Substitutions in an antibody Fv modelled against an OmpA family protein

The starting design was an antibody Fv that sat across a loop and the neighbouring helices of an OmpA family protein from Burkholderiales. All structures and binding effects here were computed, not measured in a laboratory.

Target sequence: MVRALKPPPVRSRGLGRSLMVERAQIDLTVEFDFDSARLRPESLPLLDRLASAMKSDGLKGLRFRIEGHTDAVGSPDYNMKLSNRRAQSVGDFLGVQGVDQARLESVGKGASEPIVPADPLAAANRRVRIVTIE

Starting design: VH: QVQLVESGGGVVQPGRSLRLSCAASGFTFSDSSMHWVRQAPGKGLEWVAIIWADGGTTYYADSVKGRFTISRDNSKNTLHLQMNSLRAEDTAIYYCARDNRPLEGYGGPEFIDVWGQGTTVTVSS VL: QSVLTQPPSVSEAPRQRVTISCSGSSSNYRVREINWYQQFPGKAPKLLIYYDDERASGVSDRFSGSKSGTSASLAISGLQSEDEAYYYCAAELFAFGPWVFGGGTKLTVL

Backbone model:
């Protein structure tokens, strides 16, 4: 987790408007109750490890975006709302585990950014993405 | 009409066990998570336990963890609370409560919407 | 210590307006949507407000809820003697499905 979320080194290139640094991120299979933002207990050990990583010397001081992602089943509006609430549940759990909420930004993406674009209905699209920001 | 009817309360000595039941009617029981909430005499409401709709996931308040077991039988529309190693501080009215799913299209969290009338448990020597 | 803090009691004259506060600790997690319950002595609680400000079916429009940041309020206008009861705020702890209730507020109508 720490290595995957650590920003890559800034490359020595021209003085472009922004350094084109690939953002550090990971995709996690976080399980929720059916049609709910309630975290299943099977996912809590994974999120405990994520919280520990975020508090570690390698990642402390960094900020993260928590993105909720769904498959394409259901309406876009419903999927956006569900994904947003699921991202918030993950952020809230990390806060309970001692991660400063000011370091976390929770957003829903619905089905708009599939990890398997060729199959928008694939279960792999149902995921939580953690992205290092700044 | 949604109804929740608790039973199984009574007077028991400390260290003994008691099993509460809650009969549900008027809704699809298997679609709802269910709670137990208690209220000691003259005190406020205290959440005790939740069981999810599928019966596989449970959580407990620290005050009862390891002593109480929440369970459900979706074929009989019943919720149960097995209370072991009862203590004087477990004396309370115990309420069965339904957990409602978010309104269609709203995306909000679940909330307790329906309560039973409660069953009284008294733990005394 | 309670996650949701309510005053132990409030009182007001008939026909007046009263508010009951509910404040959450935000240092380790966000307080989610607040629900409000009315309880008369010897009776089961009854849902008044869900999702911070949505009135449950059959609840008088004299009852209203609001939330700003980590603080929520239940307002009761046009106070009547039958409003004398205990009022509880409650919320789910998002990570687990467990619930928390405020300590309750006794409303006395003078």
């Amino acid at each position: 987790m720490v290595r995957a979320l650590k920003p890559p080194p800034v490359r020595s290139r021209g003085l472009g408007r922004s350094l084109m640094v690939e953002r550090a991120q990971i995709d996690l299979t976080v399980e929720f109750d059916f049609d709910s933002a309630r975290l299943r207990p099977e996912s809590l050990p994974l999120l405990d490890r994520l919280a520990s990583a975020m508090k570690s010397d390698g990642l402390k001081g960094l900020r993260f975006r928590i993105e909720g992602h769904t498959d394409a089943v259901g309406s876009p509006d419903y999927n956006m709302k569900l994904s947003n609430r699921r991202a918030q549940s993950v952020g809230d759990f990390l806060g309970v585990q001692g991660v400063d909420q000011a370091r976390l930004e929770s957003v829903g993406k619905g089905a708009s950014e599939p990890i398997v674009p060729a199959d928008p209905l694939a279960a792999a699209n149902r995921r939580v993405r953690i992205v290092t920001i700044e | 009409q949604v109804q929740l009817v608790e039973s199984g309360g009574g007077v028991v000595q400390p260290g003994r066990s008691l099993r509460l039941s809650c009969a549900a009617s008027g809704f699809t029981f298997s679609d709802s998570s269910m709670h137990w909430v208690r209220q000691a005499p003259g005190k406020g409401l205290e959440w005790v336990a939740i069981i999810w709709a599928d019966g596989g996931t449970t959580y407990y308040a620290d005050s009862v963890k390891g002593r109480f077991t929440i369970s459900r039988d979706n074929s009989k529309n019943t919720l149960h609370l097995q209370m072991n190693s009862l203590r004087a501080e477990d004396t309370a009215i115990y309420y069965c409560a339904r957990d409602n799913r978010p309104l269609e299209g709203y995306g909000g969290p679940e909330f307790i919407d329906v309560w039973g009338q409660g069953t009284t448990v008294t733990v005394s020597s | 210590q309670s996650v949701l803090t309510q005053p132990p009691s409030v009182s007001e004259a008939p026909r007046q307006r009263v508010t009951i506060s509910c404040s959450g600790s935000s240092s380790n997690y966000r307080v989610r949507e607040i629900n409000w319950y009315q309880q008369f002595p010897g009776k089961a609680p009854k849902l008044l407000i869900y999702y911070d400000d949505e009135r449950a079916s059959g609840v008088s429009d004299r009852f209203s809820g609001s939330k700003s940041g980590t603080s929520a309020s239940l307002a009761i206008s046009g106070l009547q003697s039958e409003d004398e009861a205990y009022y509880y705020c409650a919320a789910e702890l998002f990570a687990f499905g467990p619930w928390v209730f405020g300590g309750g507020t006794k409303l006395t109508v003078l």

Binder residues carry H: or L: for the heavy or light chain and are numbered sequentially along each; unprefixed residues are the target's. The heavy chain mainly covered the loop from Asp33 to Arg40, where H:Asp99 and L:Glu92 both paired with Arg38. The light chain also lay along the helix bearing Arg85, Asp92 and Val96. Each design was compared with the template, meaning the best design up to that point.

The first design carried H:E110Y in CDR-H3, where the glutamate hydrogen-bonded to Ser36 and lay against Arg38. The predicted consequence was weaker binding. Tyrosine kept the Arg38 contact but lost the hydrogen bond, and removing a negative charge beside that arginine probably hurt too.

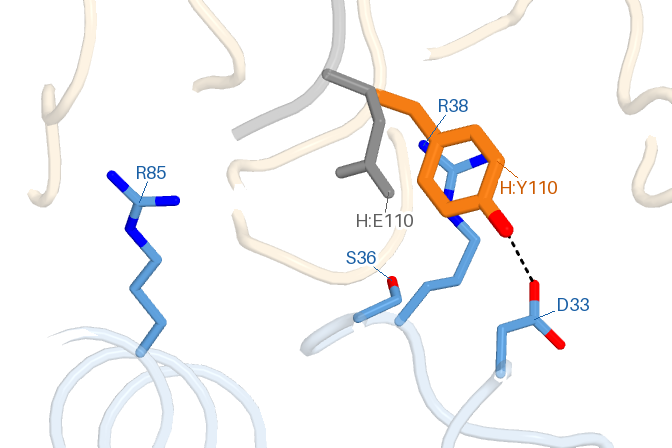
H:E110Y near Asp33, Ser36, Arg38 and Arg85, with the old side chain gray, the new one orange and target residues blue. In every panel, a dashed line is a polar contact in that particular model; the description keeps to bonds found in a majority of the models.

H:R101I replaced a CDR-H3 arginine that hydrogen-bonded to the Phe34 backbone and formed a salt bridge with Asp35. In the computational screen, it was predicted to weaken binding greatly. No reliable pose emerged, plausibly because isoleucine could supply neither polar interaction.

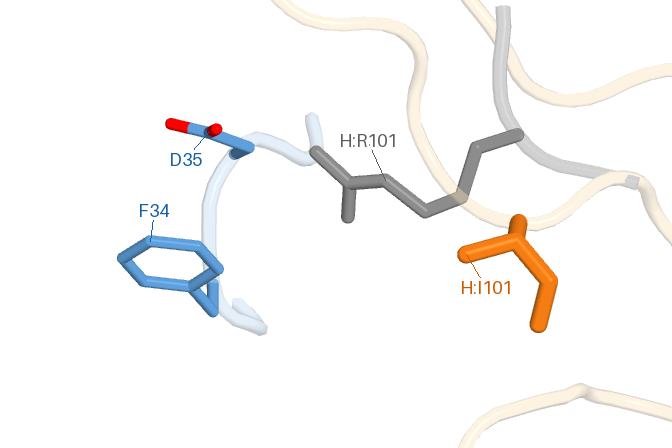
H:R101I beside Phe34 and Asp35.

The next design combined H:R101I with L:R32Y in CDR-L1, where the arginine hydrogen-bonded to Ser89 but sat near the like-charged Arg85. With both substitutions, the binder was predicted to hold the target far less firmly. Its placement was again uncertain. Since H:R101I had done as much alone, this said little about the tyrosine.

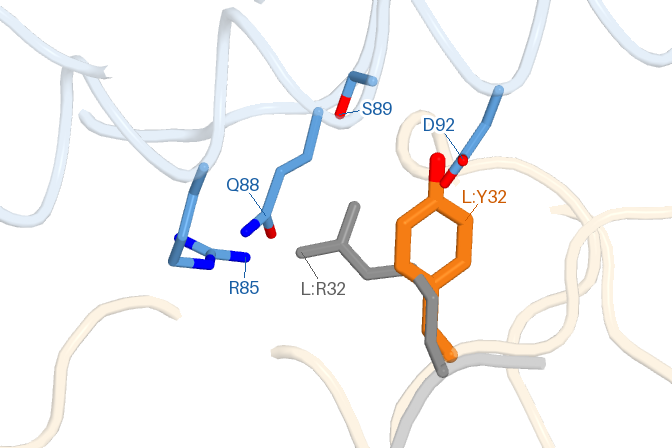
L:R32Y, laid onto the template's pose, near Arg85, Gln88, Ser89 and Asp92.

H:R101H put histidine at the same contact with Phe34 and Asp35. It was expected to weaken the complex severely, and the model settled on no clear pose. Histidine can donate a hydrogen bond, but it is shorter and mostly neutral, so it probably could not replace the salt bridge.

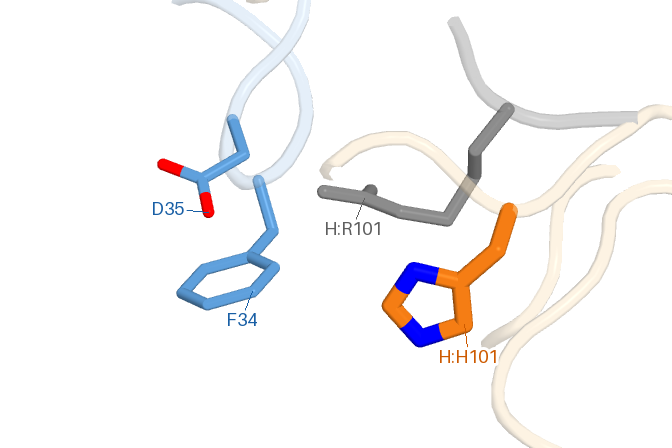
H:R101H beside Phe34 and Asp35.

H:R101P swapped that arginine for proline. The predicted interaction suffered badly, leaving no dependable structure to inspect. Proline restricts the backbone, but the simpler explanation was the one shared with isoleucine and histidine: loss of a long, positive hydrogen-bond donor.

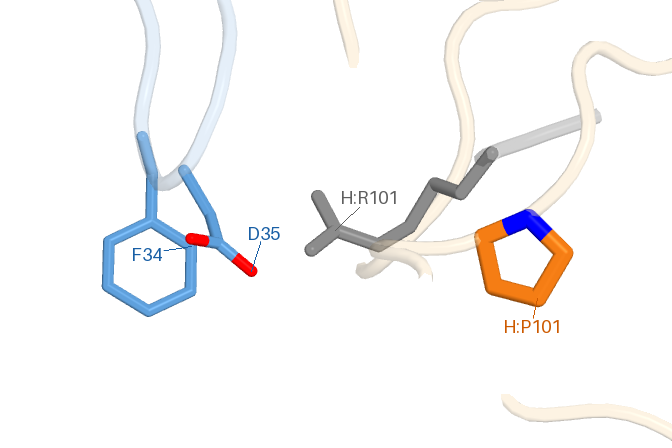
H:R101P beside Phe34 and Asp35.

H:W52S and H:Y106I came together. The CDR-H2 tryptophan rested on Asp33, Arg38, Leu39 and Arg40, while the CDR-H3 tyrosine only grazed Lys81. The computed consequence was much weaker binding, with no trustworthy pose. Losing the broad tryptophan surface seemed the likelier cause, although neither substitution was tested alone.

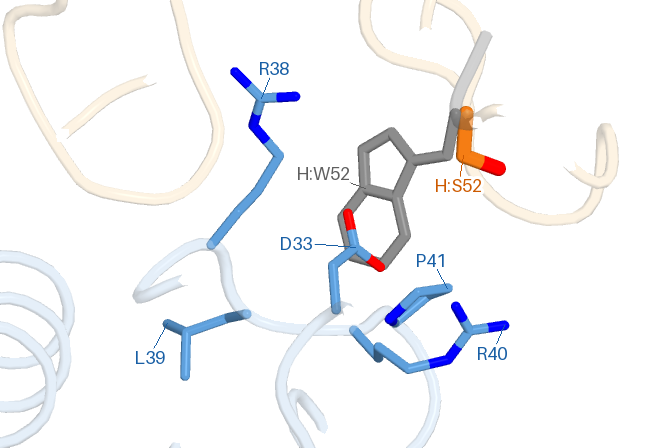
H:W52S among Asp33, Arg38, Leu39, Arg40 and Pro41.

Another design paired H:R101F, at the Phe34 and Asp35 contact, with H:P102K, where the proline made no lasting contact. The screen predicted a large loss of binding and could not place the Fv with confidence. This fitted the other replacements of H:Arg101, though the lysine's share could not be separated.

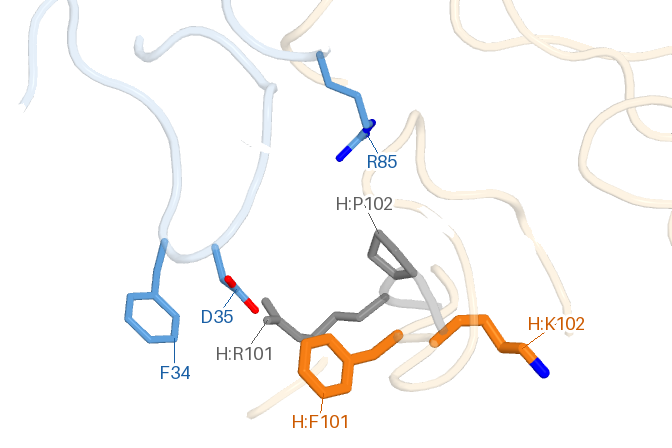
H:R101F and H:P102K, laid onto the template's pose, near Phe34, Asp35 and Arg85.

L:F96L changed a CDR-L3 phenylalanine that leaned on Phe93. With it, the binder was predicted to hold the target more firmly, and this design became the template. The leucine touched Leu39 and Leu44 instead, suggesting that a smaller, branched side chain fitted this hydrophobic patch better than a flat ring.

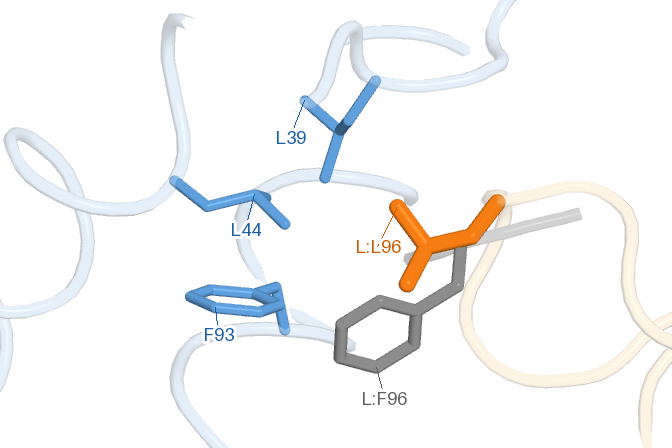
L:F96L among Leu39, Leu44 and Phe93.

H:P109V and L:P98T then replaced a CDR-H3 proline lying against Arg85 and a CDR-L3 proline with no persistent contact. Together they were expected to strengthen the complex, and both were carried forward. Valine still met Arg85, threonine stayed clear of the target, and L:Leu96 lost its contact with Leu39. These contacts did not explain the gain; the loops may have settled more comfortably without one or both prolines.

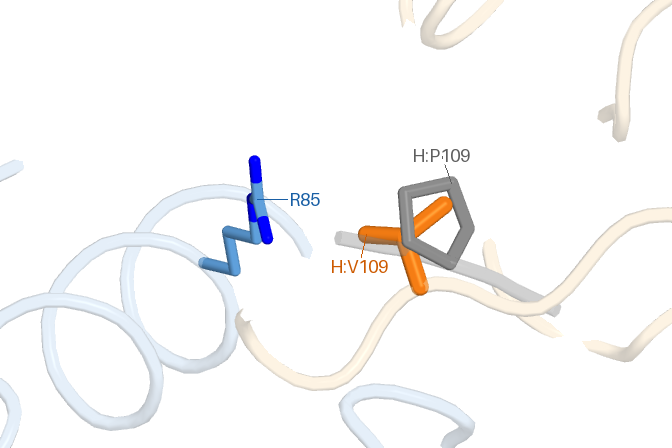
H:P109V beside Arg85.

H:W52F trimmed the tryptophan, which now spanned Asp33 and the stretch from Arg38 to Pro41. The predicted interaction was essentially unaffected, so the template stayed. Phenylalanine reached only Asp33 and Arg38, while L:Leu96 regained Leu39. A smaller aromatic ring apparently sufficed.

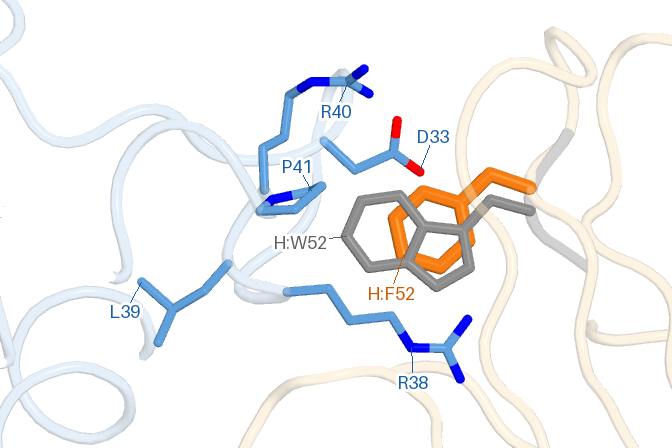
H:W52F among Asp33, Arg38, Leu39, Arg40 and Pro41.

H:Y106F removed the hydroxyl from a tyrosine that had no regular partner in this template. The modelled consequence was roughly preserved binding, and the tyrosine was kept. Phenylalanine merely brushed Arg85, so the hydroxyl probably contributed little.

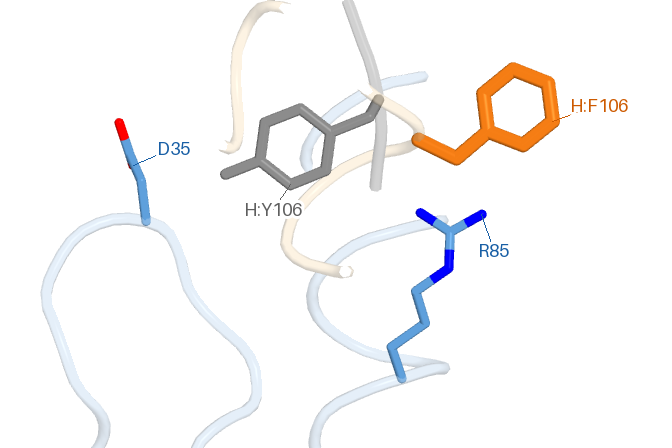
H:Y106F near Asp35 and Arg85.

L:R32G removed a side chain that now hydrogen-bonded to Ser89 and paired with Asp92. In the screen, it was predicted to leave binding about the same, and it was not adopted. Glycine made no stable contact. Perhaps the arginine's bonds had been worth little once the cost of shedding water and sitting near Arg85 was paid.

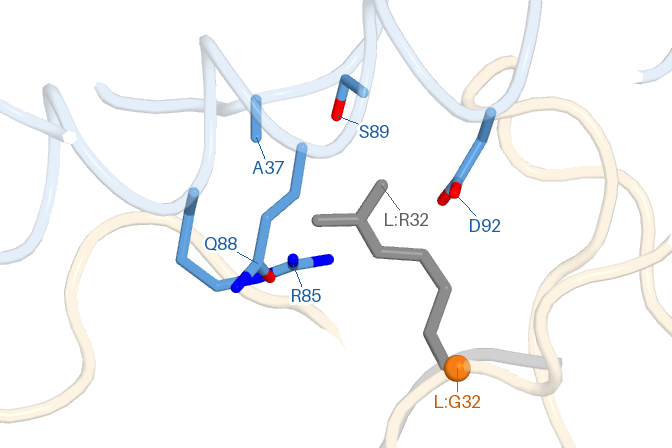
L:R32G near Ala37, Arg85, Gln88, Ser89 and Asp92.

H:D99W replaced the CDR-H3 aspartate that formed a salt bridge with Arg38. With it, the binder was predicted to grip the target much less firmly. Tryptophan hardly reached Arg38, and both H:Glu110 and L:Glu92 lost contacts with that arginine, the latter including its salt bridge. H:Ser33 gained a hydrogen bond to it, but the bulky ring seemed to have broken up the acidic pocket.

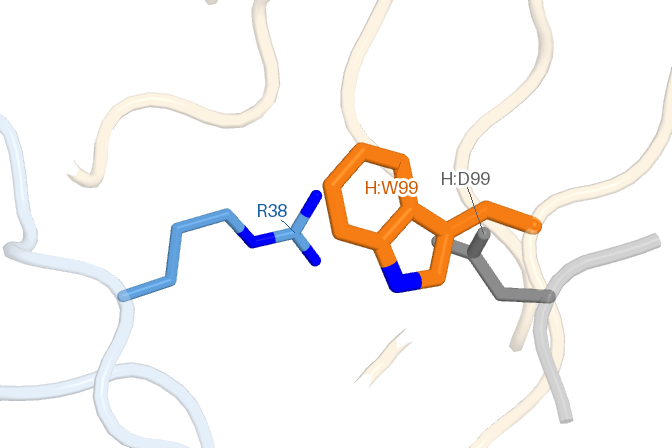
H:D99W beside Arg38.

H:G107S added a small side chain where the CDR-H3 glycine skimmed Lys81, Leu82 and Arg85. It was expected to leave the complex about as stable, so the template stood. Serine nestled against Tyr78 and Leu82, H:Arg101 recovered a hydrogen bond to the Phe34 backbone, and H:Glu110 was no longer close to Asp33. Why these apparent gains brought no benefit was unclear.

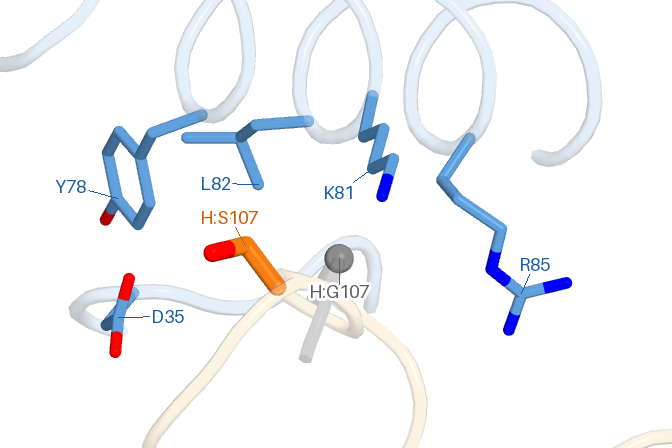
H:G107S near Asp35, Tyr78, Lys81, Leu82 and Arg85.

H:A53K lengthened a CDR-H2 residue that had no consistent contact with the target. The predicted interaction benefited, making this the new template. Lysine lay along Asp33 and Phe34, forming a salt bridge with the former and a hydrogen bond to the latter's backbone. Its charge probably suited a spot where Asp33 faced the binder's own acidic residues. Elsewhere, L:Arg32 traded its Ser89 bond for packing against Gln88 and Asp92.

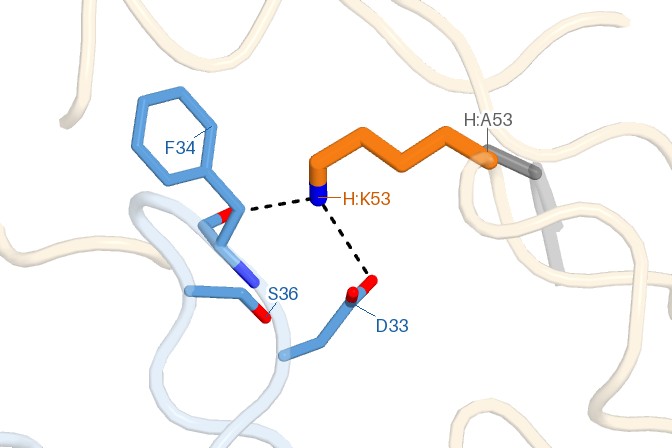
H:A53K beside Asp33, Phe34 and Ser36.

L:E92K reversed the charge of the CDR-L3 glutamate that lay against Arg38 and paired with it. The predicted consequence was far weaker binding. Lysine made only glancing contact, presumably repelled by the arginine. New hydrogen bonds from H:Ser33 to Arg38 and from the L:Asn28 backbone to Gln101 did not compensate.

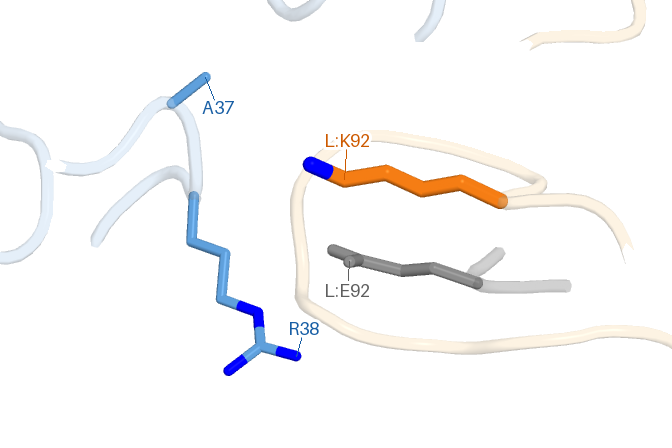
L:E92K beside Ala37 and Arg38.

H:S33D placed an acid in CDR-H1, where the serine lightly touched the target's Asp33 and Arg38. The screen predicted weaker binding. The aspartate did pair with Arg38, and the light chain gained bonds to Ser89 and Asp92. However, H:Lys53 lost its salt bridge to Asp33 and H:Gly108 its backbone hydrogen bond to Ala37. Another negative charge in an already acidic pocket probably disturbed more than it added.

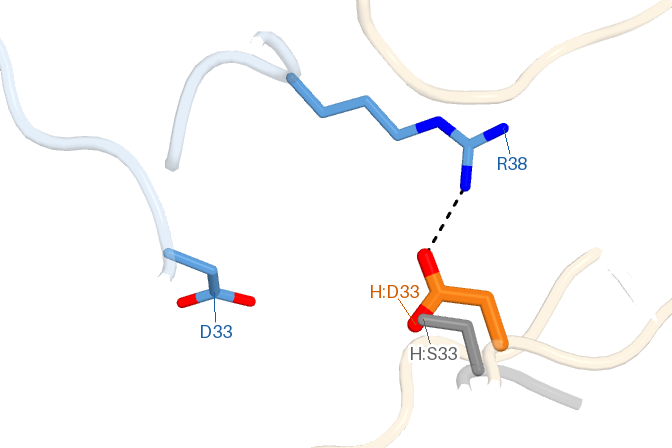
H:S33D beside the target's Asp33 and Arg38.

The best design overall carried H:A53K, H:P109V, L:F96L and L:P98T. It was predicted to bind far better than the starting design, with a confidently modelled interface.

Final design: VH: QVQLVESGGGVVQPGRSLRLSCAASGFTFSDSSMHWVRQAPGKGLEWVAIIWKDGGTTYYADSVKGRFTISRDNSKNTLHLQMNSLRAEDTAIYYCARDNRPLEGYGGVEFIDVWGQGTTVTVSS VL: QSVLTQPPSVSEAPRQRVTISCSGSSSNYRVREINWYQQFPGKAPKLLIYYDDERASGVSDRFSGSKSGTSASLAISGLQSEDEAYYYCAAELFALGTWVFGGGTKLTVL

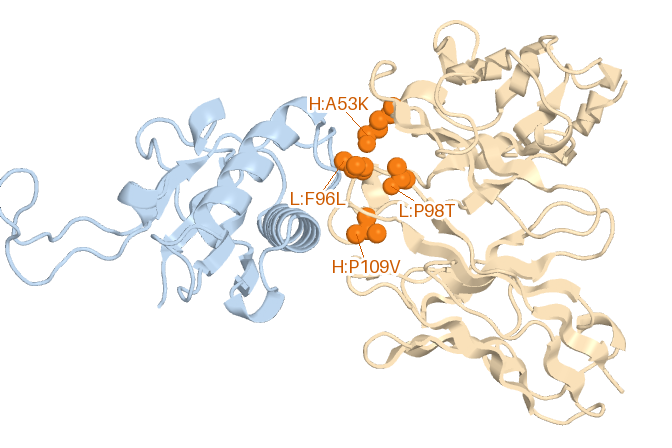
The final complex, with the target pale blue, the binder pale orange and the side chains that differ from the start as orange spheres.

Overall, the predictions favored matching the charges of the target's loop. Arg38 wanted the acidic trio of H:Asp99, H:Glu110 and L:Glu92, while H:Asp54 paired with Arg40. The Asp33 to Asp35 stretch suited long, positive side chains, namely H:Lys53 and H:Arg101. Every design lacking that arginine fared far worse, although it made no steady contact in the final model and was only varied in the starting background.

Around those charges, the models favored an aromatic ring at H:52 over the loop, leucine at L:96 against Leu44, and the pairing of H:Val109 with L:Thr98. H:106, H:107 and L:32 tolerated the single substitutions tried. The changes to avoid were replacing an acid around Arg38 with a bulky or positive residue, crowding in another acid at H:33, and giving up H:Arg101.